Design review of a nanobody against a Bacillales sigma factor

The starting design was a nanobody modelled against a helical surface of a sigma factor from Bacillales, possibly a single domain of that protein.

Target sequence: MNIKLGLVARAKAGDSDAFQMLIHQEKANLYKMAFVYTRNEDDALEVFQETVYKALISISTLKDDQYVTTWLTRVLINTSVQHRGSGLSFRGLV

Starting nanobody: QVQLQESGGGLVQPGGSLRLSCAASGTSIKLPLMGWYRQAPGKERELVASIILSGITLYAESVEGRFTISRDNVKNTLYLQMNSLKPEDTAMYYCRDKVSNSWGQGTQVTVSS

Co-folded model of the target and the binder:
Amino acid sequence: MNIKLGLVARAKAGDSDAFQMLIHQEKANLYKMAFVYTRNEDDALEVFQETVYKALISISTLKDDQYVTTWLTRVLINTSVQHRGSGLSFRGLV
Amino acid sequence: QVQLQESGGGLVQPGGSLRLSCAASGTSIKLPLMGWYRQAPGKERELVASIILSGITLYAESVEGRFTISRDNVKNTLYLQMNSLKPEDTAMYYCRDKVSNSWGQGTQVTVSS
């Protein structure tokens, strides 16, 4: 039995509690990756926050549930690049 | 147009507690990505806590275990419970709806003996 695949299926169907559980399982990996790309805690937290929101609105498009971790990582990397390229953070200017 | 109004700031002693409120108006829809930010004099505004959907929460390391973000979807109000306050928590605290990029006017929190 794969509890993670059950969470993915429920999350794709709109189950907010399943999505929250899935994100909790992925949090450490995603946050570490966000820090790698942003190089500071404040930007990493912003990127992680945005990643979770973007994943929520698009998880129904995930075609193969087994790849949810890779898919989330891709959303995070894209978010990290957009966040840094936009210049919206002033944390690096101090 | 989302409008945000913070309240509940004040002067407290170290180790004390405060509860901040942020009333949201100008929309009937649930705001899926909200947060509390703070800005101390001479520093950049920083994310302190965020709430995503009905209950996914994120905290800055410096406040984790001491602060709790929550919301009441019926009242459309975001809360920040701040416990075990320290002088370094002194800042103007802002509520933000990240989707609309709307900010409140802020509420001052001062932790001083």
């Amino acid at each position: 039995m794969n509890i993670k695949l059950g969470l993915v299926a429920r999350a794709k169907a709109g189950d907010s509690d399943a999505f929250q559980m899935l994100i909790h399982q992925e949090k450490a990996n995603l946050y570490k990756m966000a820090f790698v790309y942003t190089r500071n805690e404040d930007d990493a937290l912003e990127v992680f926050q945005e990643t979770v929101y973007k994943a929520l609105i698009s998880i129904s498009t995930l075609k193969d549930d087994q790849y949810v971790t890779t898919w989330l990582t891709r959303v995070l990397i894209n978010t990290s690049v957009q966040h840094r390229g936009s210049g919206l953070s002033f944390r690096g200017l101090v | 147009q989302v409008q945000l109004q913070e309240s509940g700031g004040g002067l407290v002693q170290p180790g004390g507690s405060l509860r901040l409120s942020c009333a949201a108006s100008g929309t009937s829809i649930k705001l899926p990505l909200m947060g509390w930010y703070r800005q101390a004099p001479g520093k950049e505004r920083e994310l302190v806590a965020s709430i995503i959907l009905s209950g996914i929460t994120l905290y800055a390391e410096s406040v984790e275990g001491r602060f709790t973000i929550s919301r009441d979807n019926v009242k459309n109000t975001l809360y920040l419970q701040m416990n075990s306050l320290k002088p370094e928590d002194t800042a103007m605290y802002y509520c933000r709806d990240k989707v609309s990029n709307s900010w409140g006017q802020g509420t001052q929190v001062t932790v001083s003996s």

Residues are numbered sequentially along each chain, not by an antibody scheme. All structures and outcomes here were computed, and none was checked by experiment.

The binder's CDR2 laid I52, L53, I56 and L58 over a largely hydrophobic patch that included target F19, F48, V52 and L56. Binder P32, L33 and V99 gathered around target Y53. Binder S50 hydrogen-bonded to target Q49, while binder Y37 and K98 met target E46 through a hydrogen bond and a salt bridge, respectively.

Trial 1. G55N, in CDR2, was predicted to stabilize the complex. Glycine had offered only a backbone hydrogen bond to target Q20. Asparagine kept it, rested against Q20 and bonded to target H24 through both backbone and side chain. Binder S54 also gained a bond to Q20, and binder K98 a salt bridge to target E50. A short amide appeared to suit this polar edge of the site, and the variant became the working design.

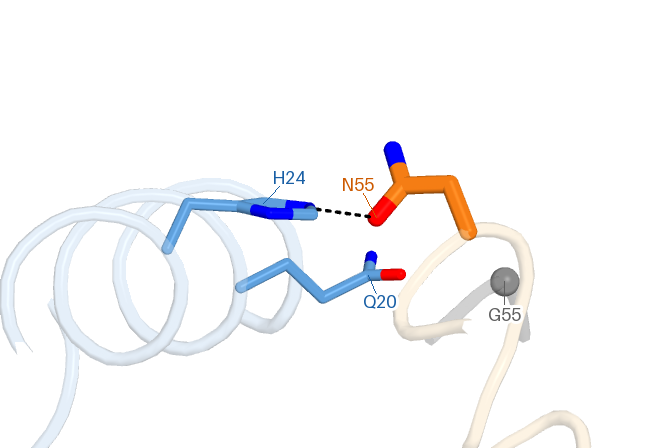
G55N beside target Q20 and H24, with the old residue in gray, the new one in orange and the target's residues in blue. Throughout, dashed lines are the polar contacts of just the one model drawn; the text follows the consensus of the predictions, so the two can differ.

Trial 2. With S54K, also in CDR2, predicted affinity decreased. Serine had bonded to target Q20 through its backbone and hydroxyl, whereas lysine found no lasting partner. The binder shifted, its L53 left target F19 and Q20, and its N55 lost a hydrogen bond to target H24. The long, charged side chain probably could not reproduce serine's close-range bonding, and S54 stayed.

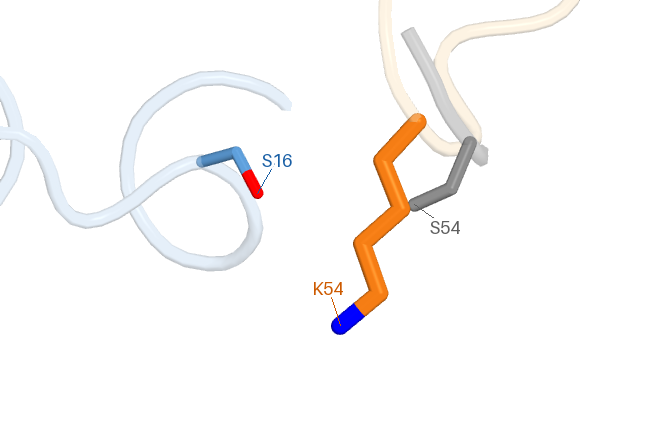
S54K near target S16, with the old binder laid onto the new pose.

Trial 3. The CDR1 replacement L33Q left predicted affinity essentially unchanged. Leucine had lain against target Q49 and Y53. Glutamine gave up Y53 but hydrogen-bonded to the Q49 backbone, while binder K98 lost its bond to Q49 and its packing with target E50. Gains and losses may have cancelled, and the working design kept leucine.

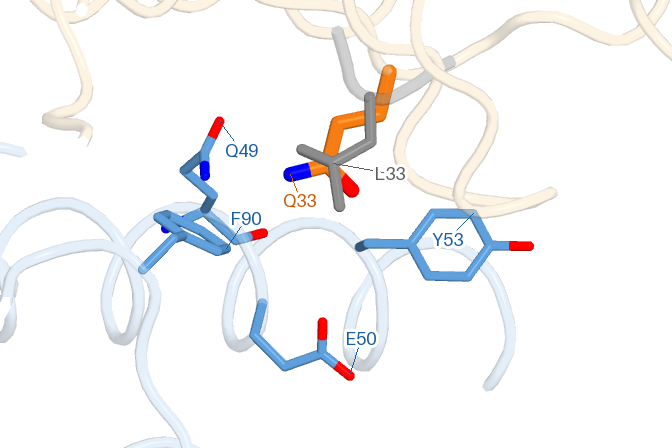
L33Q with target Q49, E50, Y53 and F90.

Trial 4. I52Y, in CDR2, was predicted to bind far worse. Isoleucine had made a hydrophobic contact with target V52. With tyrosine the binder could not be placed reliably, so its contacts were uninformative. The ring may have been too large for this spot, and the replacement was dropped.

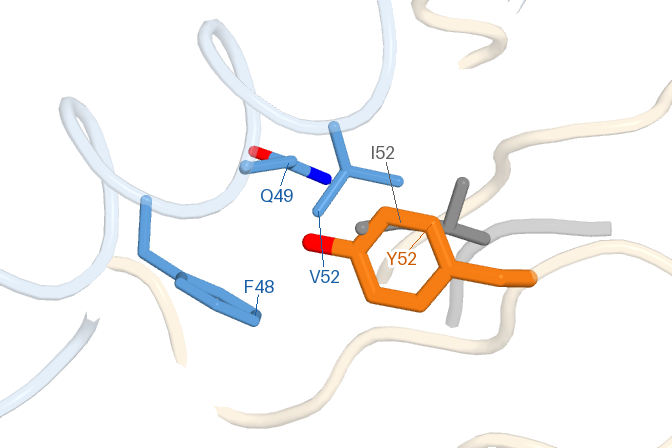
I52Y with target F48, Q49 and V52.

Trial 5. Together, N55Y and T57Y in CDR2 were predicted to destabilize the complex severely. Y55 lay against target Q20 and H24 and bonded to the Q20 backbone, but lacked asparagine's hydrogen bonds to H24. Y57 lost the backbone bond that threonine had made to target K27. Aromatic bulk seemed a poor exchange for these polar contacts, though the loss could not be assigned to either replacement. Neither was kept.

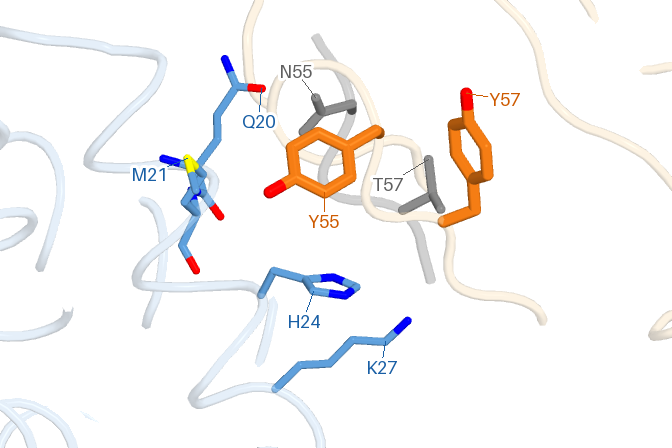
N55Y and T57Y with target Q20, M21, H24 and K27.

Trial 6. Predicted affinity fell with S50D, at the base of CDR2. Like serine, aspartate touched and hydrogen-bonded to target Q49, so that contact did not explain the result. Some contacts formed elsewhere, but binder Y37, L53 and V99 lost their packing with target E46, F19 and Y53, respectively. A negative charge near target E46 may have been unfavorable, and serine remained.

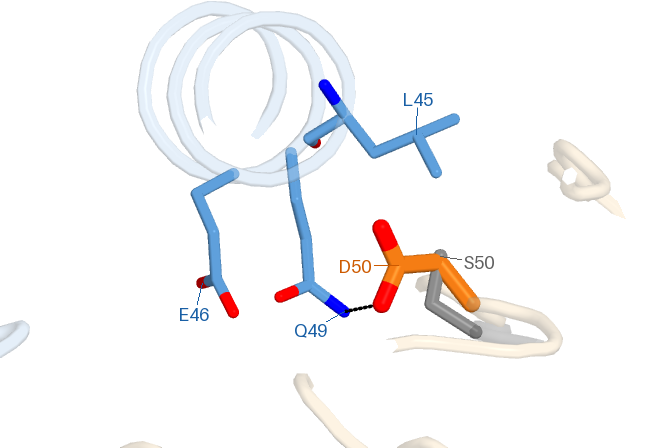
S50D with target L45, E46 and Q49.

Trial 7. S50Y was predicted to bind worse than the working design. Tyrosine still touched target Q49 but lacked serine's hydrogen bond to it. Binder K98 also lost its bond to Q49, and binder Y37 its packing with target E46. The ring plausibly crowded this polar cluster, and it was not retained.

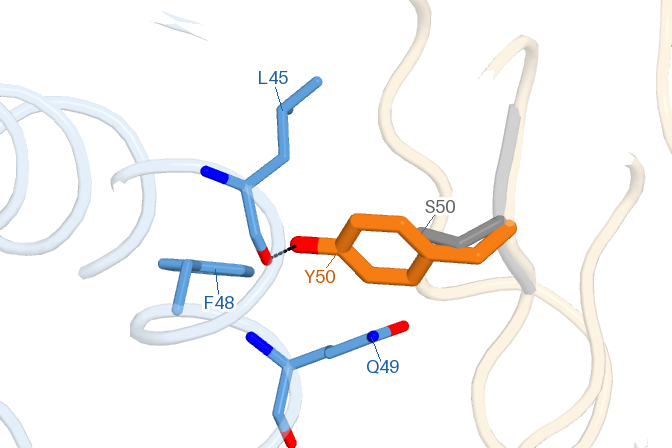
S50Y with target L45, F48 and Q49.

Trial 8. I52N caused a large decrease in predicted affinity. Isoleucine's contact with target V52 gave way to a model with no dependable binding position. Asparagine is close to isoleucine in size but polar, so this result and I52Y together suggested a need for both greasy character and a compact shape. Isoleucine stayed.

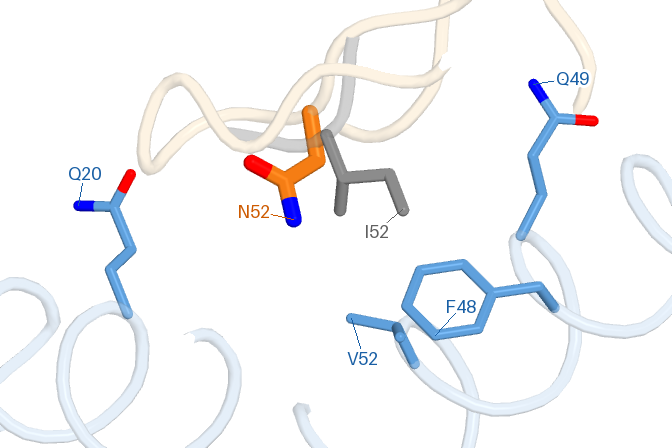
I52N with target Q20, F48, Q49 and V52, the variant laid onto the earlier design's pose.

Trial 9. T57K, in CDR2, was predicted to destabilize the complex. Threonine's backbone had hydrogen-bonded to target K27, which the lysine only grazed. Binder S54 and N55 also lost bonds to target Q20 and H24, respectively. Repulsion between the lysines may have disturbed the loop, although uncharged tyrosine had also lost the K27 bond. The working design kept T57.

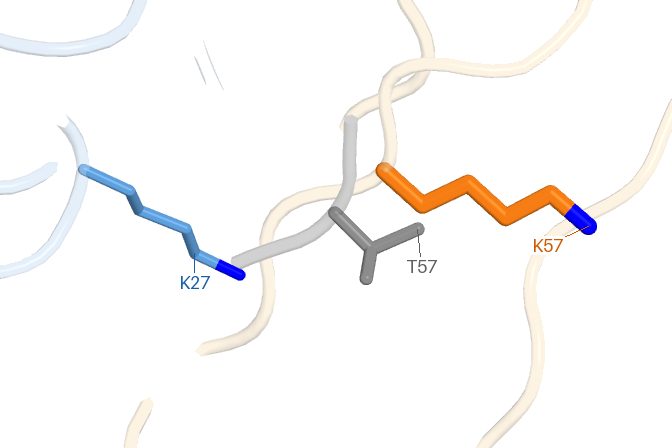
T57K beside target K27.

Trial 10. The CDR2 pair S54G and I56V lowered predicted affinity. Glycine lost serine's bonds to target Q20, and the shorter valine touched target I23 and H24 where isoleucine had touched Q20 and I23. Binder N55 lost its backbone bond to Q20 as well. The loop's hold on Q20 seemed to have loosened, through either replacement or both, and the pair was discarded.

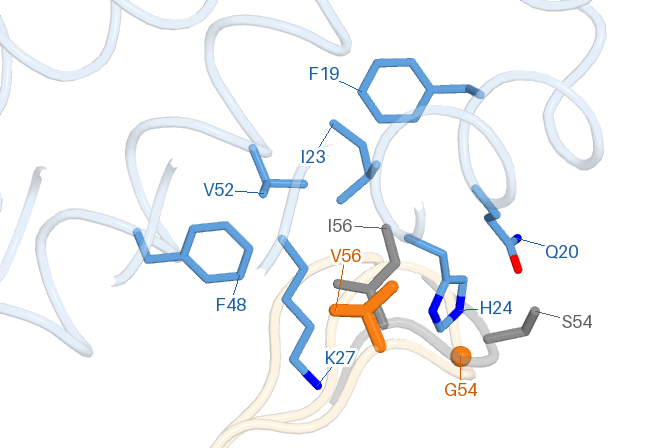
S54G and I56V with target F19, Q20, I23, H24, K27, F48 and V52.

Trial 11. With S50T, predicted affinity increased. Threonine preserved serine's hydrogen bond to target Q49, and binder I56 gained contact with target F48. The added methyl group may have helped seat CDR2 without the charge of aspartate or the bulk of tyrosine. T50 joined N55 in the working design.

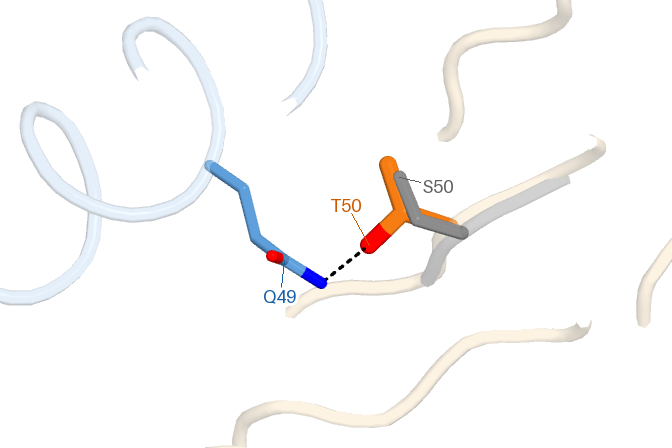
S50T beside target Q49.

Trial 12. K98R, in CDR3, was predicted to bind much worse. Lysine had bridged target E46 and E50 and hydrogen-bonded to target Q49. Arginine kept the E50 salt bridge and leaned against target Y53 instead. Binder Y37 also came away from target E46, and binder I56 from target F48. Since the charge was unchanged, its placement in these surroundings was the likely problem. The replacement was not carried forward from this trial.

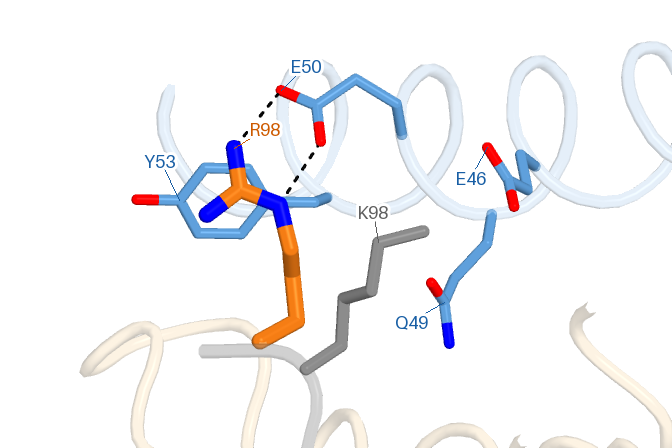
K98R with target E46, Q49, E50 and Y53.

Trial 13. N55Q was predicted to destabilize the complex greatly. Asparagine had nestled against target Q20 with a backbone hydrogen bond, while glutamine merely brushed target S16 and Q20. The binder moved, its L53 left target F19 and Q20, and its S54 lost a backbone bond to Q20. An extra methylene apparently put the same amide out of register, so N55 stayed.

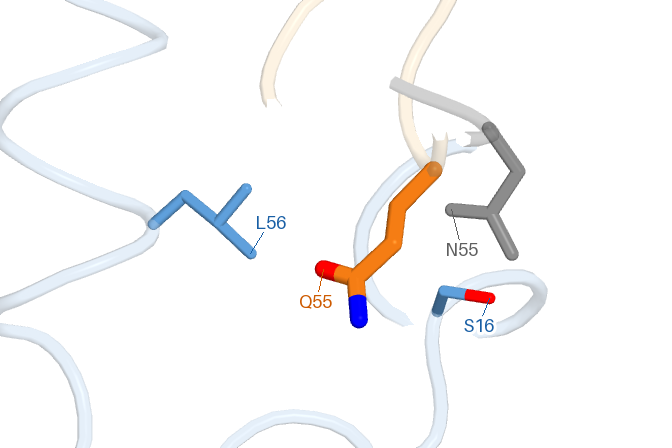
N55Q with target S16 and L56, the old binder laid onto the new pose.

Trial 14. Predicted affinity dropped sharply with I56L. Isoleucine had reached target F19, Q20, I23 and F48. Leucine kept Q20 and I23 but exchanged the phenylalanines for target H24, and binder K98 lost its salt bridge to target E50. The side chains differ only in branching, which suggested that shape mattered here beyond hydrophobicity. I56 was retained.

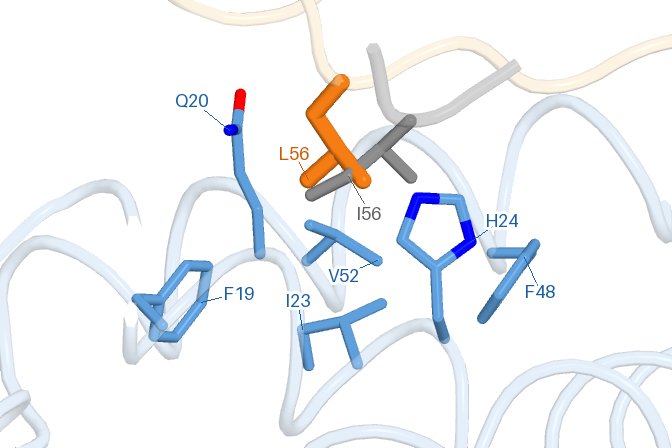
I56L with target F19, Q20, I23, H24, F48 and V52.

Trial 15. The CDR2 variant L53V was predicted to bind worse. Leucine had spanned target F19, Q20 and L56, but valine reached only L56. Binder S54 and N55 lost contacts with target Q20, and binder I56 with target F48. Valine was probably too short to brace the loop, and leucine remained.

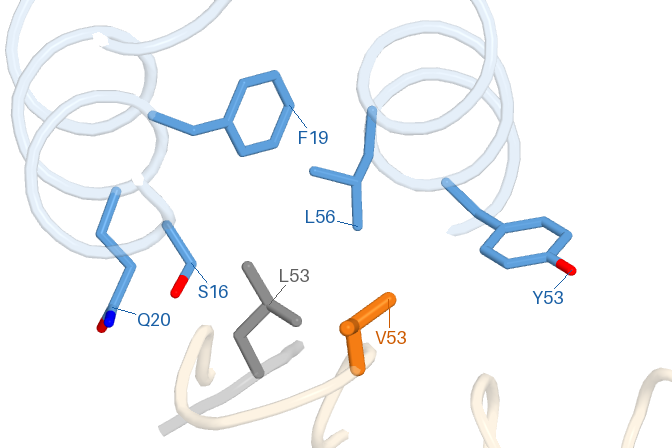
L53V with target S16, F19, Q20, Y53 and L56.

Trial 16. L33W in CDR1 and K98R in CDR3 together were predicted to stabilize the complex. Tryptophan kept leucine's contacts with target Q49 and Y53, extended to target E50 and hydrogen-bonded to Q49. Arginine lacked lysine's bond to Q49 but this time bridged both target E46 and E50. Binder I56 traded target F48 for V52. Because K98R alone had fared much worse on the same working design, W33 made the difference, perhaps by occupying the Y53 surface and steering arginine toward the glutamates. L33W was never tried alone, so whether arginine surpassed lysine beside it remained unknown. Both replacements entered the working design.

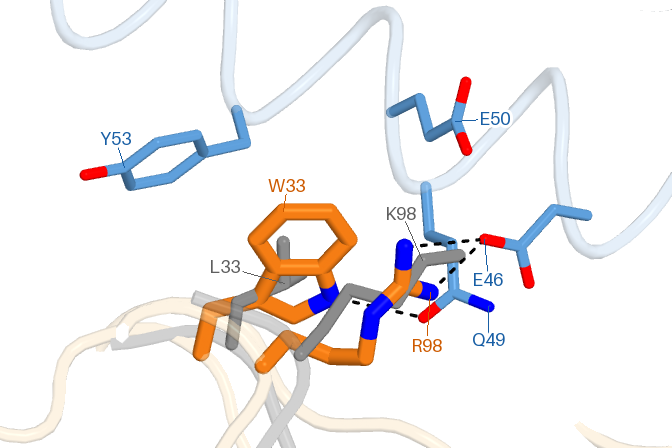
L33W and K98R with target E46, Q49, E50 and Y53.

Trial 17. Y59L, at the end of CDR2, made no appreciable difference to predicted affinity. Tyrosine had only skimmed target E41 and L45, and leucine skimmed L45. The position seemed too peripheral to matter much, and Y59 stayed.

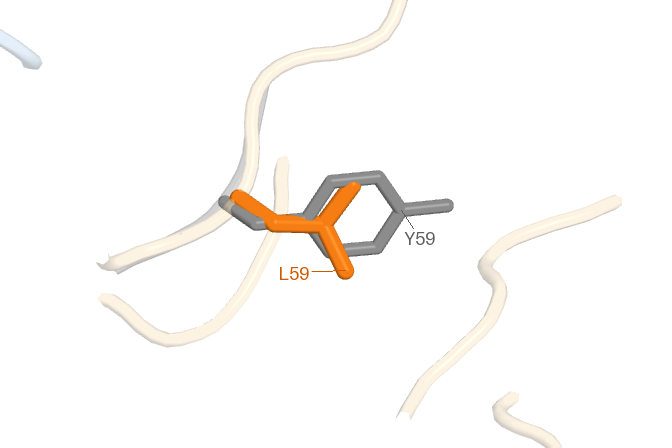
Y59L, with no target residue close enough to be drawn.

The best design overall came from trial 16 and carried L33W, S50T, G55N and K98R. It was predicted to bind far better than the start, with a confidently modelled interface.

Final nanobody: QVQLQESGGGLVQPGGSLRLSCAASGTSIKLPWMGWYRQAPGKERELVATIILSNITLYAESVEGRFTISRDNVKNTLYLQMNSLKPEDTAMYYCRDRVSNSWGQGTQVTVSS

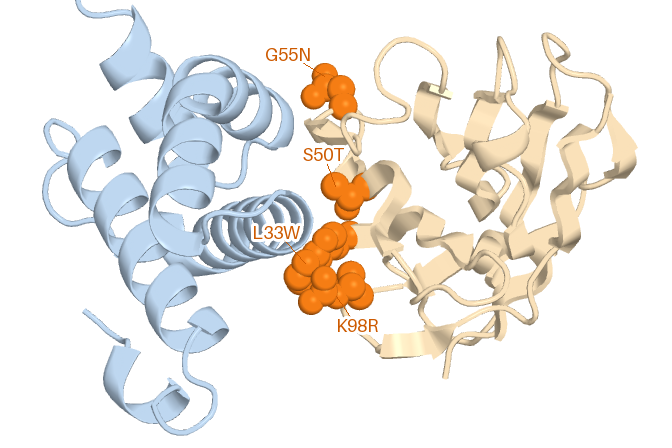
The whole final complex, with the target in pale blue, the binder in pale orange and the side chains that differ from the start as orange spheres.

For this target, the predictions favored a closely fitted CDR2. Its aliphatic I52, L53 and I56 covered target F19, I23, V52 and L56, and its short polar S54, N55 and T57 bonded to target Q20, H24 and K27. At binder position 50 they favored a small, neutral hydroxyl for target Q49, preferably threonine. They also favored a positive charge at binder position 98 that reached both target E46 and E50, with arginine succeeding only alongside W33, whose ring covered target Q49, E50 and Y53. They argued against acid or bulk at binder position 50, an aromatic or polar residue at 52, lysine at 54 or 57, and even the conservative replacements L53V, N55Q and I56L.